The target is the phosphate regulon transcriptional regulatory protein PhoB from Ascidiaceihabitans.

Target sequence: MARILVLEDNWVFSNLICTSLAEHGHETKACVDASSALAAFKSERFDLVIADIIIRKDGVPVADGGYSLISNIKTIKEAQRRYIPIIAISGSVHNEGMQYLLVTAKGLGADVAMAKPFAPHQLIAQIETLLADAPD

Starting minibinder sequence: SKKRKIKRMKKTLREFIKTYEDFKKLVIKEQKESKGTDKEKDKLKDLKFILRILLEAVQEYQKRLNAVINS

Here is the predicted structure of the unmutated complex.
Amino acid sequence: MARILVLEDNWVFSNLICTSLAEHGHETKACVDASSALAAFKSERFDLVIADIIIRKDGVPVADGGYSLISNIKTIKEAQRRYIPIIAISGSVHNEGMQYLLVTAKGLGADVAMAKPFAPHQLIAQIETLLADAPD
Amino acid sequence: SKKRKIKRMKKTLREFIKTYEDFKKLVIKEQKESKGTDKEKDKLKDLKFILRILLEAVQEYQKRLNAVINS
């Protein structure tokens, strides 16, 4: 099965994601900020990345969020010619702004962008599709 | 080629800037039409936060483009 990097600062949602992935036979590494997630990506091997676009420290959104991680991973995986799909997720924001966030995430390098809330099975289905598309 | 990559990245950067500017117009319109209710204040706060995040994406992509130009 796959080893999946998860960038999510919300403990409840992170645990939900990681528990659901483990139930489907996947291994996870959870990080709460983009800097630690990027360090993990550089030092370990991952098959897929899930990145929350909006990361907070002390309740305040920070520039070191999901966009930074997505952009850096895109550059690294292209230089290394690796197939590592990226799923961007975005949380509770106004609907008009949500589509702008998701489109921009895809432009930065995300393969799929999903708006919260979603059921865990929807995330699993996207992961399985992206992993099945891996070139030989 | 490097030249072709830079041309493509400049096009992508213009698309991010347009996305940011289109959303900024929505935020400005909402701010002008607001009657100051608690719901409208919460909505405006969320929109301004999104606008800041979209600006950060423009800045991040500009950094990527500059790195390619200077490589």
């Amino acid at each position: 099965m796959a080893r999946i990097l998860v960038l999510e600062d919300n403990w409840v949602f992170s645990n939900l994601i990681c528990t659901s992935l483990a139930e489907h036979g996947h291994e996870t590494k959870a990080c709460v900020d983009a800097s630690s997630a990027l360090a993990a990506f550089k030092s370990e091997r991952f098959d897929l990345v899930i990145a929350d676009i909006i990361i907070r420290k002390d309740g305040v959104p920070v520039a070191d969020g999901g966009y930074s991680l997505i952009s850096n991973i895109k550059t690294i995986k292209e230089a290394q010619r690796r197939y590592i799909p990226i799923i961007a997720i975005s949380g509770s924001v106004h609907n008009e702004g949500m589509q702008y966030l998701l489109v921009t995430a895809k432009g930065l390098g995300a393969d799929v962008a999903m708006a919260k809330p979603f059921a865990p099975h929807q995330l699993i289905a996207q992961i399985e599709t992206l992993l099945a598309d891996a070139p030989d | 080629s490097k030249k072709r990559k830079i041309k493509r990245m400049k096009k992508t950067l213009r698309e991010f800037i347009k996305t940011y500017e289109d959303f900024k117009k929505l935020v400005i319109k909402e701010q002008k039409e607001s009657k100051g209710t608690d719901k409208e204040k919460d909505k405006l706060k969320d929109l301004k936060f999104i606008l800041r995040i979209l600006l950060e994406a423009v800045q991040e992509y500009q950094k990527r483009l500059n790195a390619v130009i200077n490589s």

All structures and binding outcomes described here come from computation, and none has been measured.

For the mutant that changes binder leucine 26 to glutamine, the predicted affinity holds steady. Leu26, in the binder's first helix, rests against Tyr100 of the target. Glutamine replaces that nonpolar contact with a hydrogen bond to the same tyrosine, and another hydrogen bond appears between binder Asp46 and target His94. The exchange seems to be an even one, perhaps because polar groups must give up bonds to water before they can pair with each other. The starting design remains the current lead.

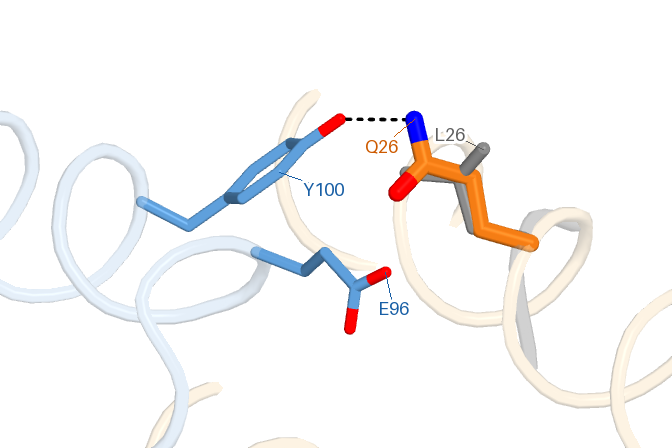
Leucine 26 to glutamine beside target Glu96 and Tyr100, with the old side chain in gray, the new one in orange and target residues in blue. Dashes in these pictures mark polar contacts in a single prediction; a bond that most other predictions lack is treated as absent in the text.

Mutating binder arginine 64 to phenylalanine should make binding weaker, according to the prediction. From the second helix, Arg64 forms hydrogen bonds to target Ser71 and to the backbone of target Leu108. The phenylalanine cannot be placed reliably, so its contacts are unknown. A phenyl ring has no equivalent of arginine's hydrogen-bond donors, however, which is a likely reason for the loss. The mutation is dropped.

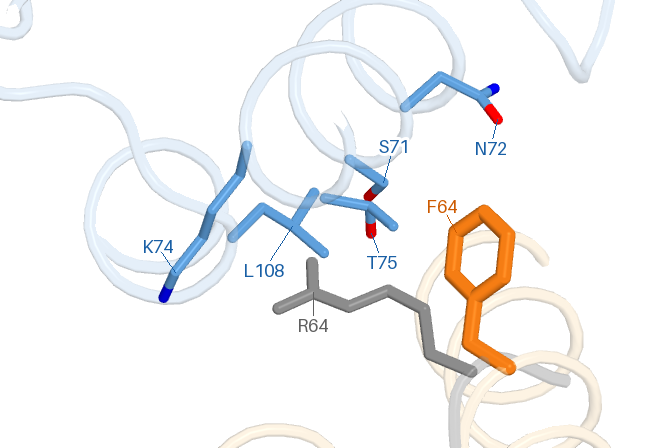
Arginine 64 to phenylalanine, with target Ser71, Lys74 and Leu108.

The next mutant changes binder phenylalanine 49 to tryptophan, which appears to leave modeled binding unaffected. Phe49, in the second helix, lies against target Ile54 and Pro61, whereas tryptophan keeps only the proline contact. The larger ring may compensate for losing the isoleucine, but its extra surface brings no evident advantage at these target loops. Phe49 stays.

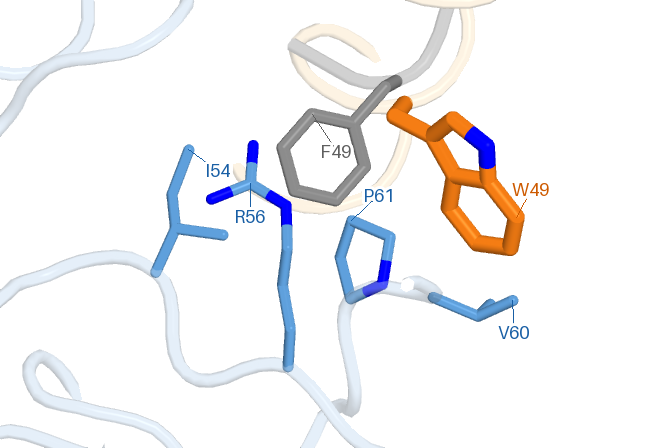
Phenylalanine 49 to tryptophan, with target Ile54, Arg56, Val60 and Pro61.

Consider threonine 19 to phenylalanine in the binder's first helix. Relative to the current lead, the computed affinity is neither raised nor lowered. Thr19 already meets target Tyr100, and phenylalanine preserves that contact while extending to target Val103. The contacts do not explain why this added reach goes unrewarded. The current lead keeps its threonine.

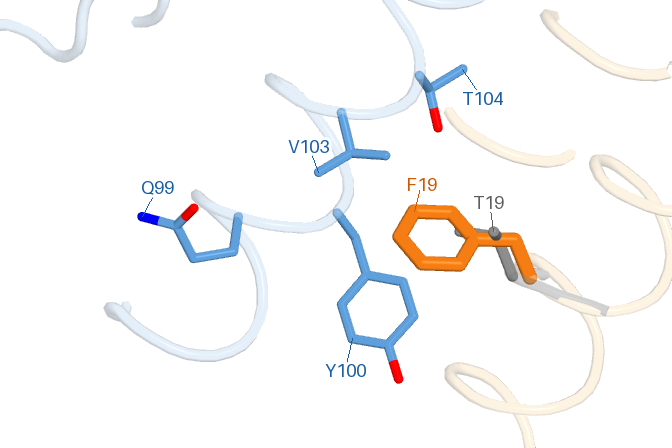
Threonine 19 to phenylalanine, with target Tyr100, Val103 and Thr104.

For binding to the target, changing binder leucine 54 to tyrosine is predicted to be very harmful. Leu54 projects from the second helix onto target Tyr100 and Leu101, in the middle of the hydrophobic interface. No dependable arrangement emerges for the tyrosine. A reasonable inference is that a space suited to leucine cannot accept a longer, rigid ring, whose hydroxyl would also need a polar partner if buried. Leu54 is retained.

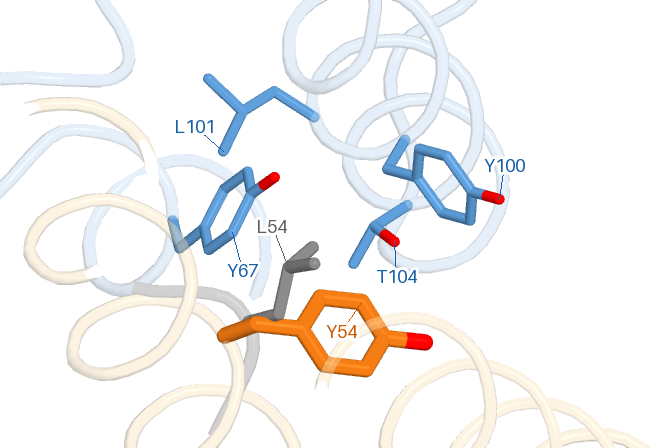
Leucine 54 to tyrosine, laid onto the pose of the current lead, with target Tyr67, Tyr100, Leu101 and Thr104.

Another mutant takes binder leucine 26 to serine. The predicted outcome is essentially no change in affinity. Where leucine leans on target Tyr100, the short serine makes no consistent contact with the target. Together with the glutamine result, this suggests that the leucine contributes little, even though it lies in the interface. The current lead is unchanged.

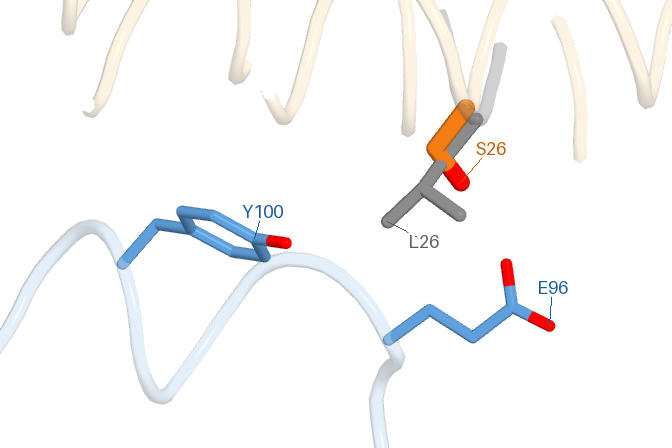
Leucine 26 to serine, with target Glu96 and Tyr100.

For the mutant that changes binder phenylalanine 23 to histidine, the predicted affinity declines. Phe23, in the first helix, covers target Gly97 and Tyr100. Because glycine has no side chain, it leaves room for a flat ring to approach the target helix closely. The histidine's placement is uncertain, but its smaller, more polar ring is probably a poorer match for that surface. Phe23 is kept.

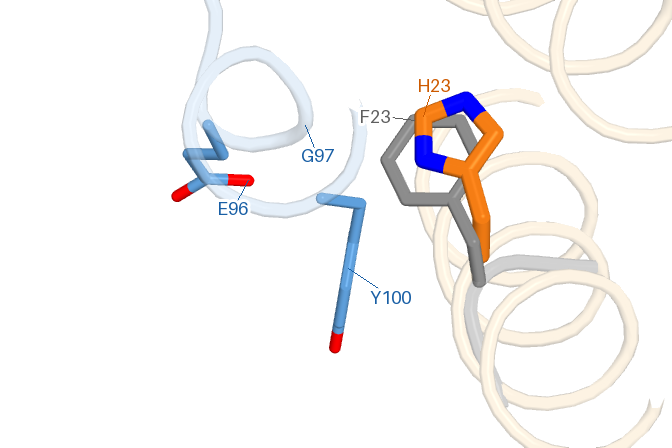
Phenylalanine 23 to histidine, with target Glu96, Gly97 and Tyr100.

Mutating binder tyrosine 61 to phenylalanine is expected to make little difference to binding. From this site in the second helix, either ring rests on target Leu108. The two residues differ only by a hydroxyl, so the comparison suggests that the ring supplies the contact and the hydroxyl is dispensable. Tyr61 remains in the current lead.

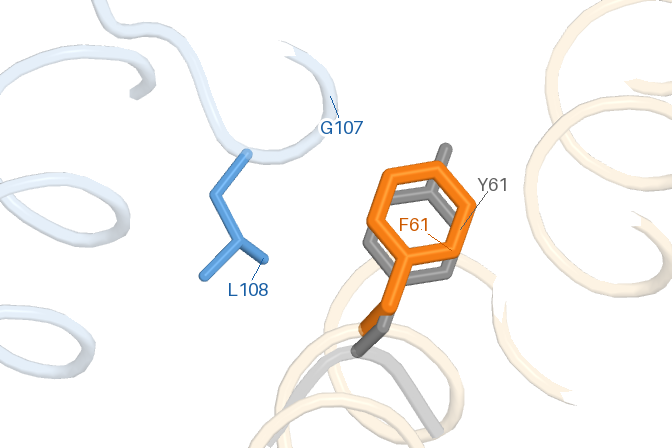
Tyrosine 61 to phenylalanine, with target Gly107 and Leu108.

Modeled next is binder leucine 26 to glutamate, and it appears to leave binding unaffected. Glutamate lies along target Tyr100 as leucine does, and also forms a hydrogen bond to it. Nonpolar, small polar, amide and acidic side chains thus fare about equally at position 26, as might be expected at the edge of an interface where water remains accessible. The mutation is not adopted.

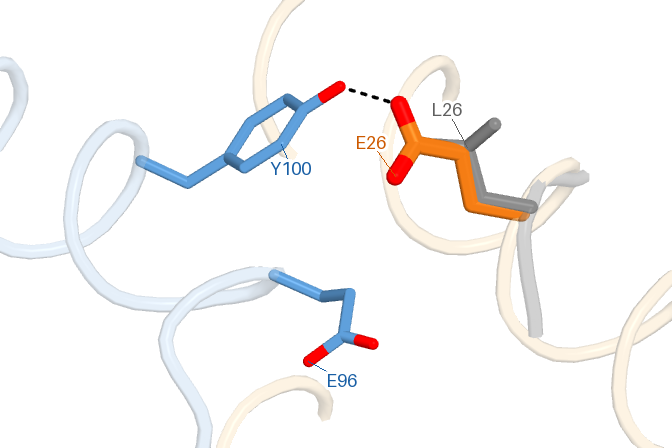
Leucine 26 to glutamate, with target Glu96 and Tyr100.

Consider isoleucine 53 to leucine in the binder's second helix. Relative to the current lead, the predicted affinity is raised. The isoleucine contacts target Tyr67 and Leu101, while the leucine in this mutant contacts target Ile54 and Leu101. These side chains are isomers, so the gain presumably comes from shape. Moving the branch away from the backbone may improve the fit, and it also generally suits a helix better. The Leu53 mutant becomes the current lead.

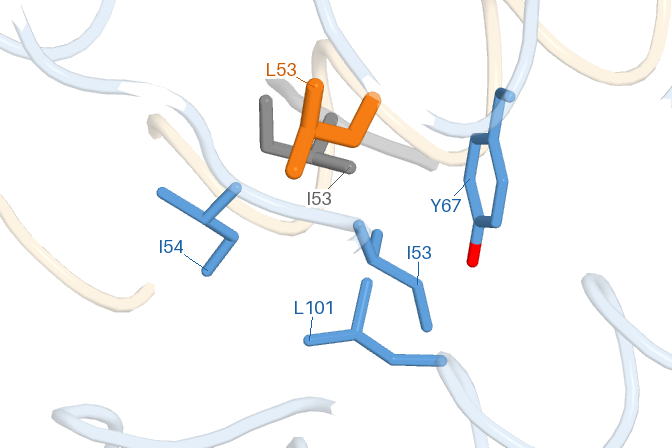
Binder isoleucine 53 to leucine, with target Ile54, Tyr67 and Leu101.

For binding to the target, changing binder phenylalanine 23 to isoleucine is computed to be harmful. Isoleucine holds on to target Tyr100 but loses the contact that phenylalanine makes with target Gly97. Since histidine also falls short, neither a ring nor hydrophobicity alone seems sufficient, and the site probably prefers a broad surface that is both flat and nonpolar. Phe23 again stays.

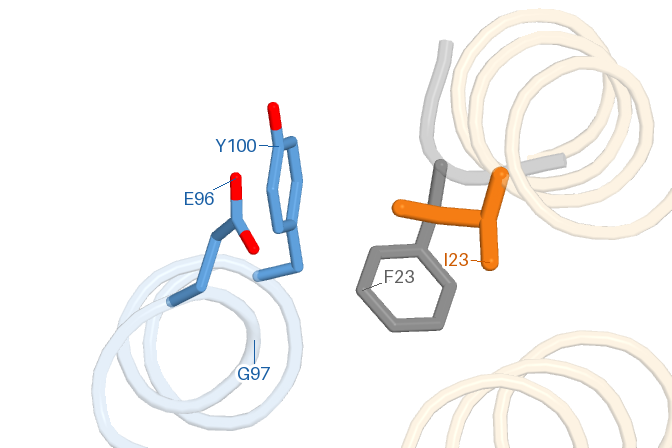
Phenylalanine 23 to isoleucine, with target Glu96, Gly97 and Tyr100.

The following mutant takes binder glutamate 56 to histidine. The predicted outcome is a gain of affinity. Glu56, in the second helix, only grazes target Ala63. Histidine brushes target Tyr67 and Ser68 as well, but these contacts are too light to explain the result firmly. Removing a negative charge near the interface may contribute, since a carboxylate is costly to shield from water. His56 joins Leu53 in the current lead.

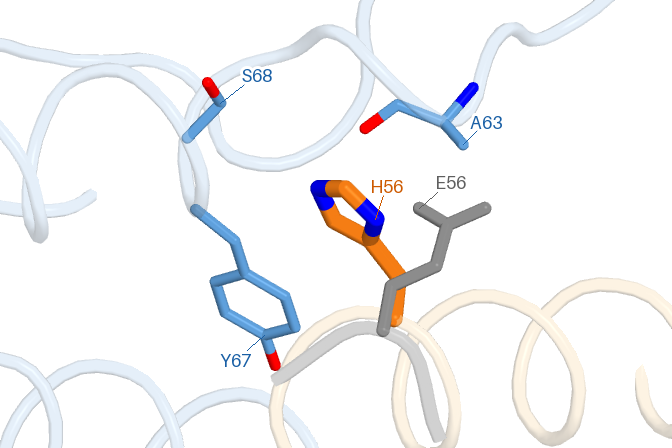
Glutamate 56 to histidine, with target Ala63, Tyr67 and Ser68.

For the mutant that changes binder glutamate 60 to proline, the predicted affinity declines steeply. Glu60 has only glancing contact with target Ser68 and Ser71, and proline maintains none. The effects extend along the binder: Tyr61 loses its contact with target Leu108, and Arg64 loses its hydrogen bond to that residue's backbone. Proline lacks the amide hydrogen needed for helical bonding, so it probably distorts the second helix and displaces these neighbors. The mutation is discarded.

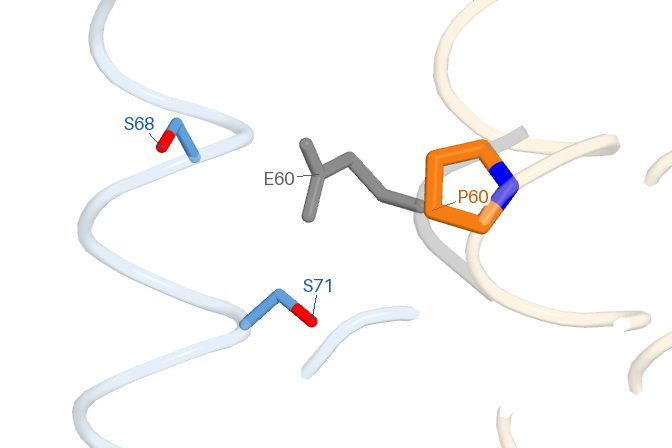
Glutamate 60 to proline, with target Ser68 and Ser71.

Mutating binder arginine 64 to leucine is expected to make binding much weaker. In the current lead, Arg64 lies against target Lys74 while hydrogen bonding to target Ser71 and the Leu108 backbone. Leucine preserves only the lysine contact. Binder Glu60 now settles against Ser71 and forms a hydrogen bond to it, evidently without making up the difference. Both nonpolar replacements at position 64 fare poorly, which points to arginine's long reach and polar tip as the useful features. Arg64 is retained.

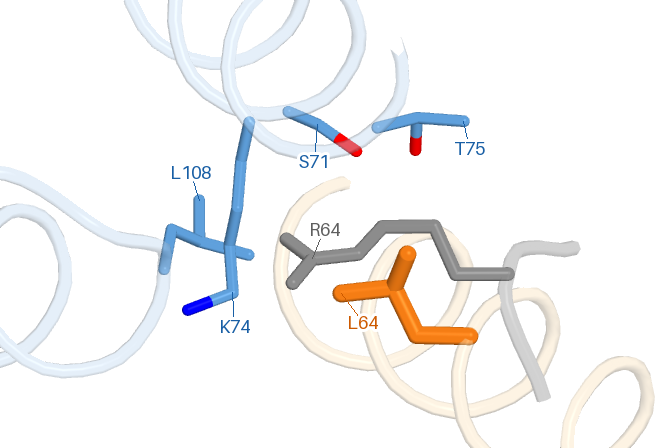
Arginine 64 to leucine, with target Ser71, Lys74, Thr75 and Leu108.

The mutation modeled in this case is binder glutamate 60 to leucine, and it appears to enhance binding greatly. Whereas glutamate merely skims target Ser68 and Ser71, leucine sits against both and against target Tyr67. The likely benefit is that a poorly engaged charge gives way to a nonpolar group that covers the target helix. Unlike proline at the same position, leucine is also well suited to a helical backbone. Leu60 is carried forward with Leu53 and His56.

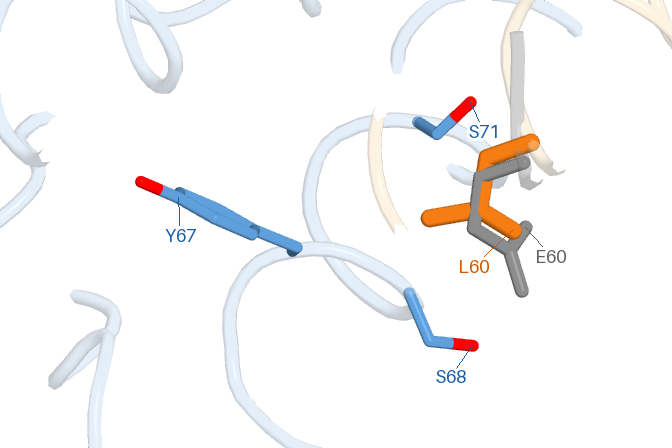
Glutamate 60 to leucine, with target Tyr67, Ser68 and Ser71.

Consider leucine 47 to methionine in the binder's second helix. Relative to the current lead, the computed affinity is about the same. Leucine makes faint contact with target His94 and Glu96, and methionine only with Glu96. Elsewhere, binder Asp46 loses both its hydrogen bond and its close contact with His94, while binder Glu30 is no longer near the like charge of Glu96. The lost attraction and the relieved repulsion may roughly cancel. Leu47 stays.

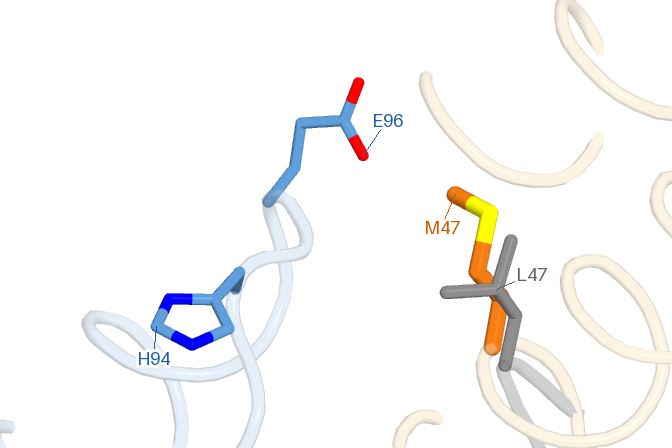
Leucine 47 to methionine, with target His94 and Glu96.

For binding to the target, changing binder phenylalanine 16 to leucine is predicted to be beneficial. Phe16, in the first helix, spans target Thr104, Gly107 and Leu108, and leucine keeps only Thr104 and Gly107. In the same helix, however, binder Lys5 gains a salt bridge with target Glu78, and binder Thr12 meets Gly107. In the second helix, binder Phe49 loses contact with target Val62, and binder Leu60 with target Ser68. The smaller side chain may let the binder settle into a slightly different, more favorable position. The mutation is kept.

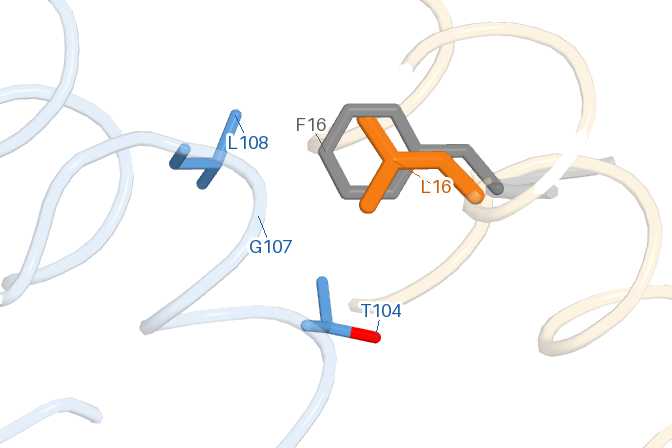
Phenylalanine 16 to leucine, with target Thr104, Gly107 and Leu108.

The best design of the series combines Leu16, Leu53, His56 and Leu60. It is predicted to bind far better than the starting design, and its interface is modeled with confidence.

Final minibinder sequence: SKKRKIKRMKKTLRELIKTYEDFKKLVIKEQKESKGTDKEKDKLKDLKFILRLLLHAVQLYQKRLNAVINS

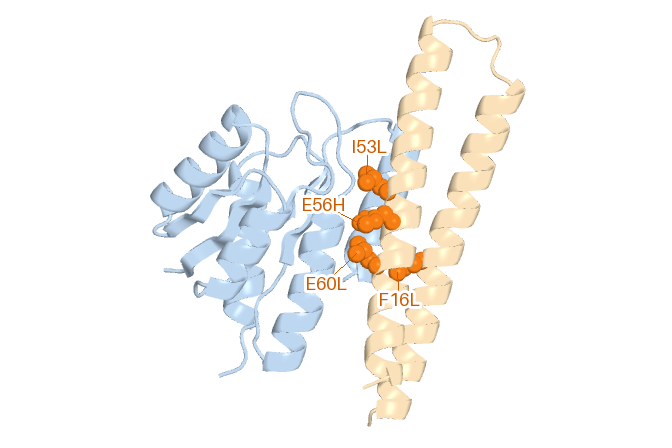
The whole final complex, with the target in pale blue, the binder in pale orange and the side chains that differ from the start as orange spheres.

Against this target, the predictions favor a closely fitted nonpolar surface with a polar anchor at one end. At the center, binder Leu54 meets target Tyr100, Leu101 and Thr104, and binder Phe23 lays a flat, nonpolar ring over target Gly97 and Tyr100. Leucine is also preferred at binder position 16, facing target Thr104 and Gly107, and at positions 53 and 60, both of which meet target Tyr67 in the final complex. The anchor is binder Arg64, with its hydrogen bonds to target Ser71 and the Leu108 backbone. Near target Tyr67 and Ser68, the binder fares better when its glutamates give way to histidine at position 56 and, above all, leucine at position 60.

Binder positions 19, 26, 47, 49 and 61 tolerate the replacements tried without a predicted gain, and position 26 accepts a wide range of chemistry. The predictions disfavor tyrosine at position 54, histidine or isoleucine at 23, nonpolar replacements for Arg64, and proline within the helix at position 60.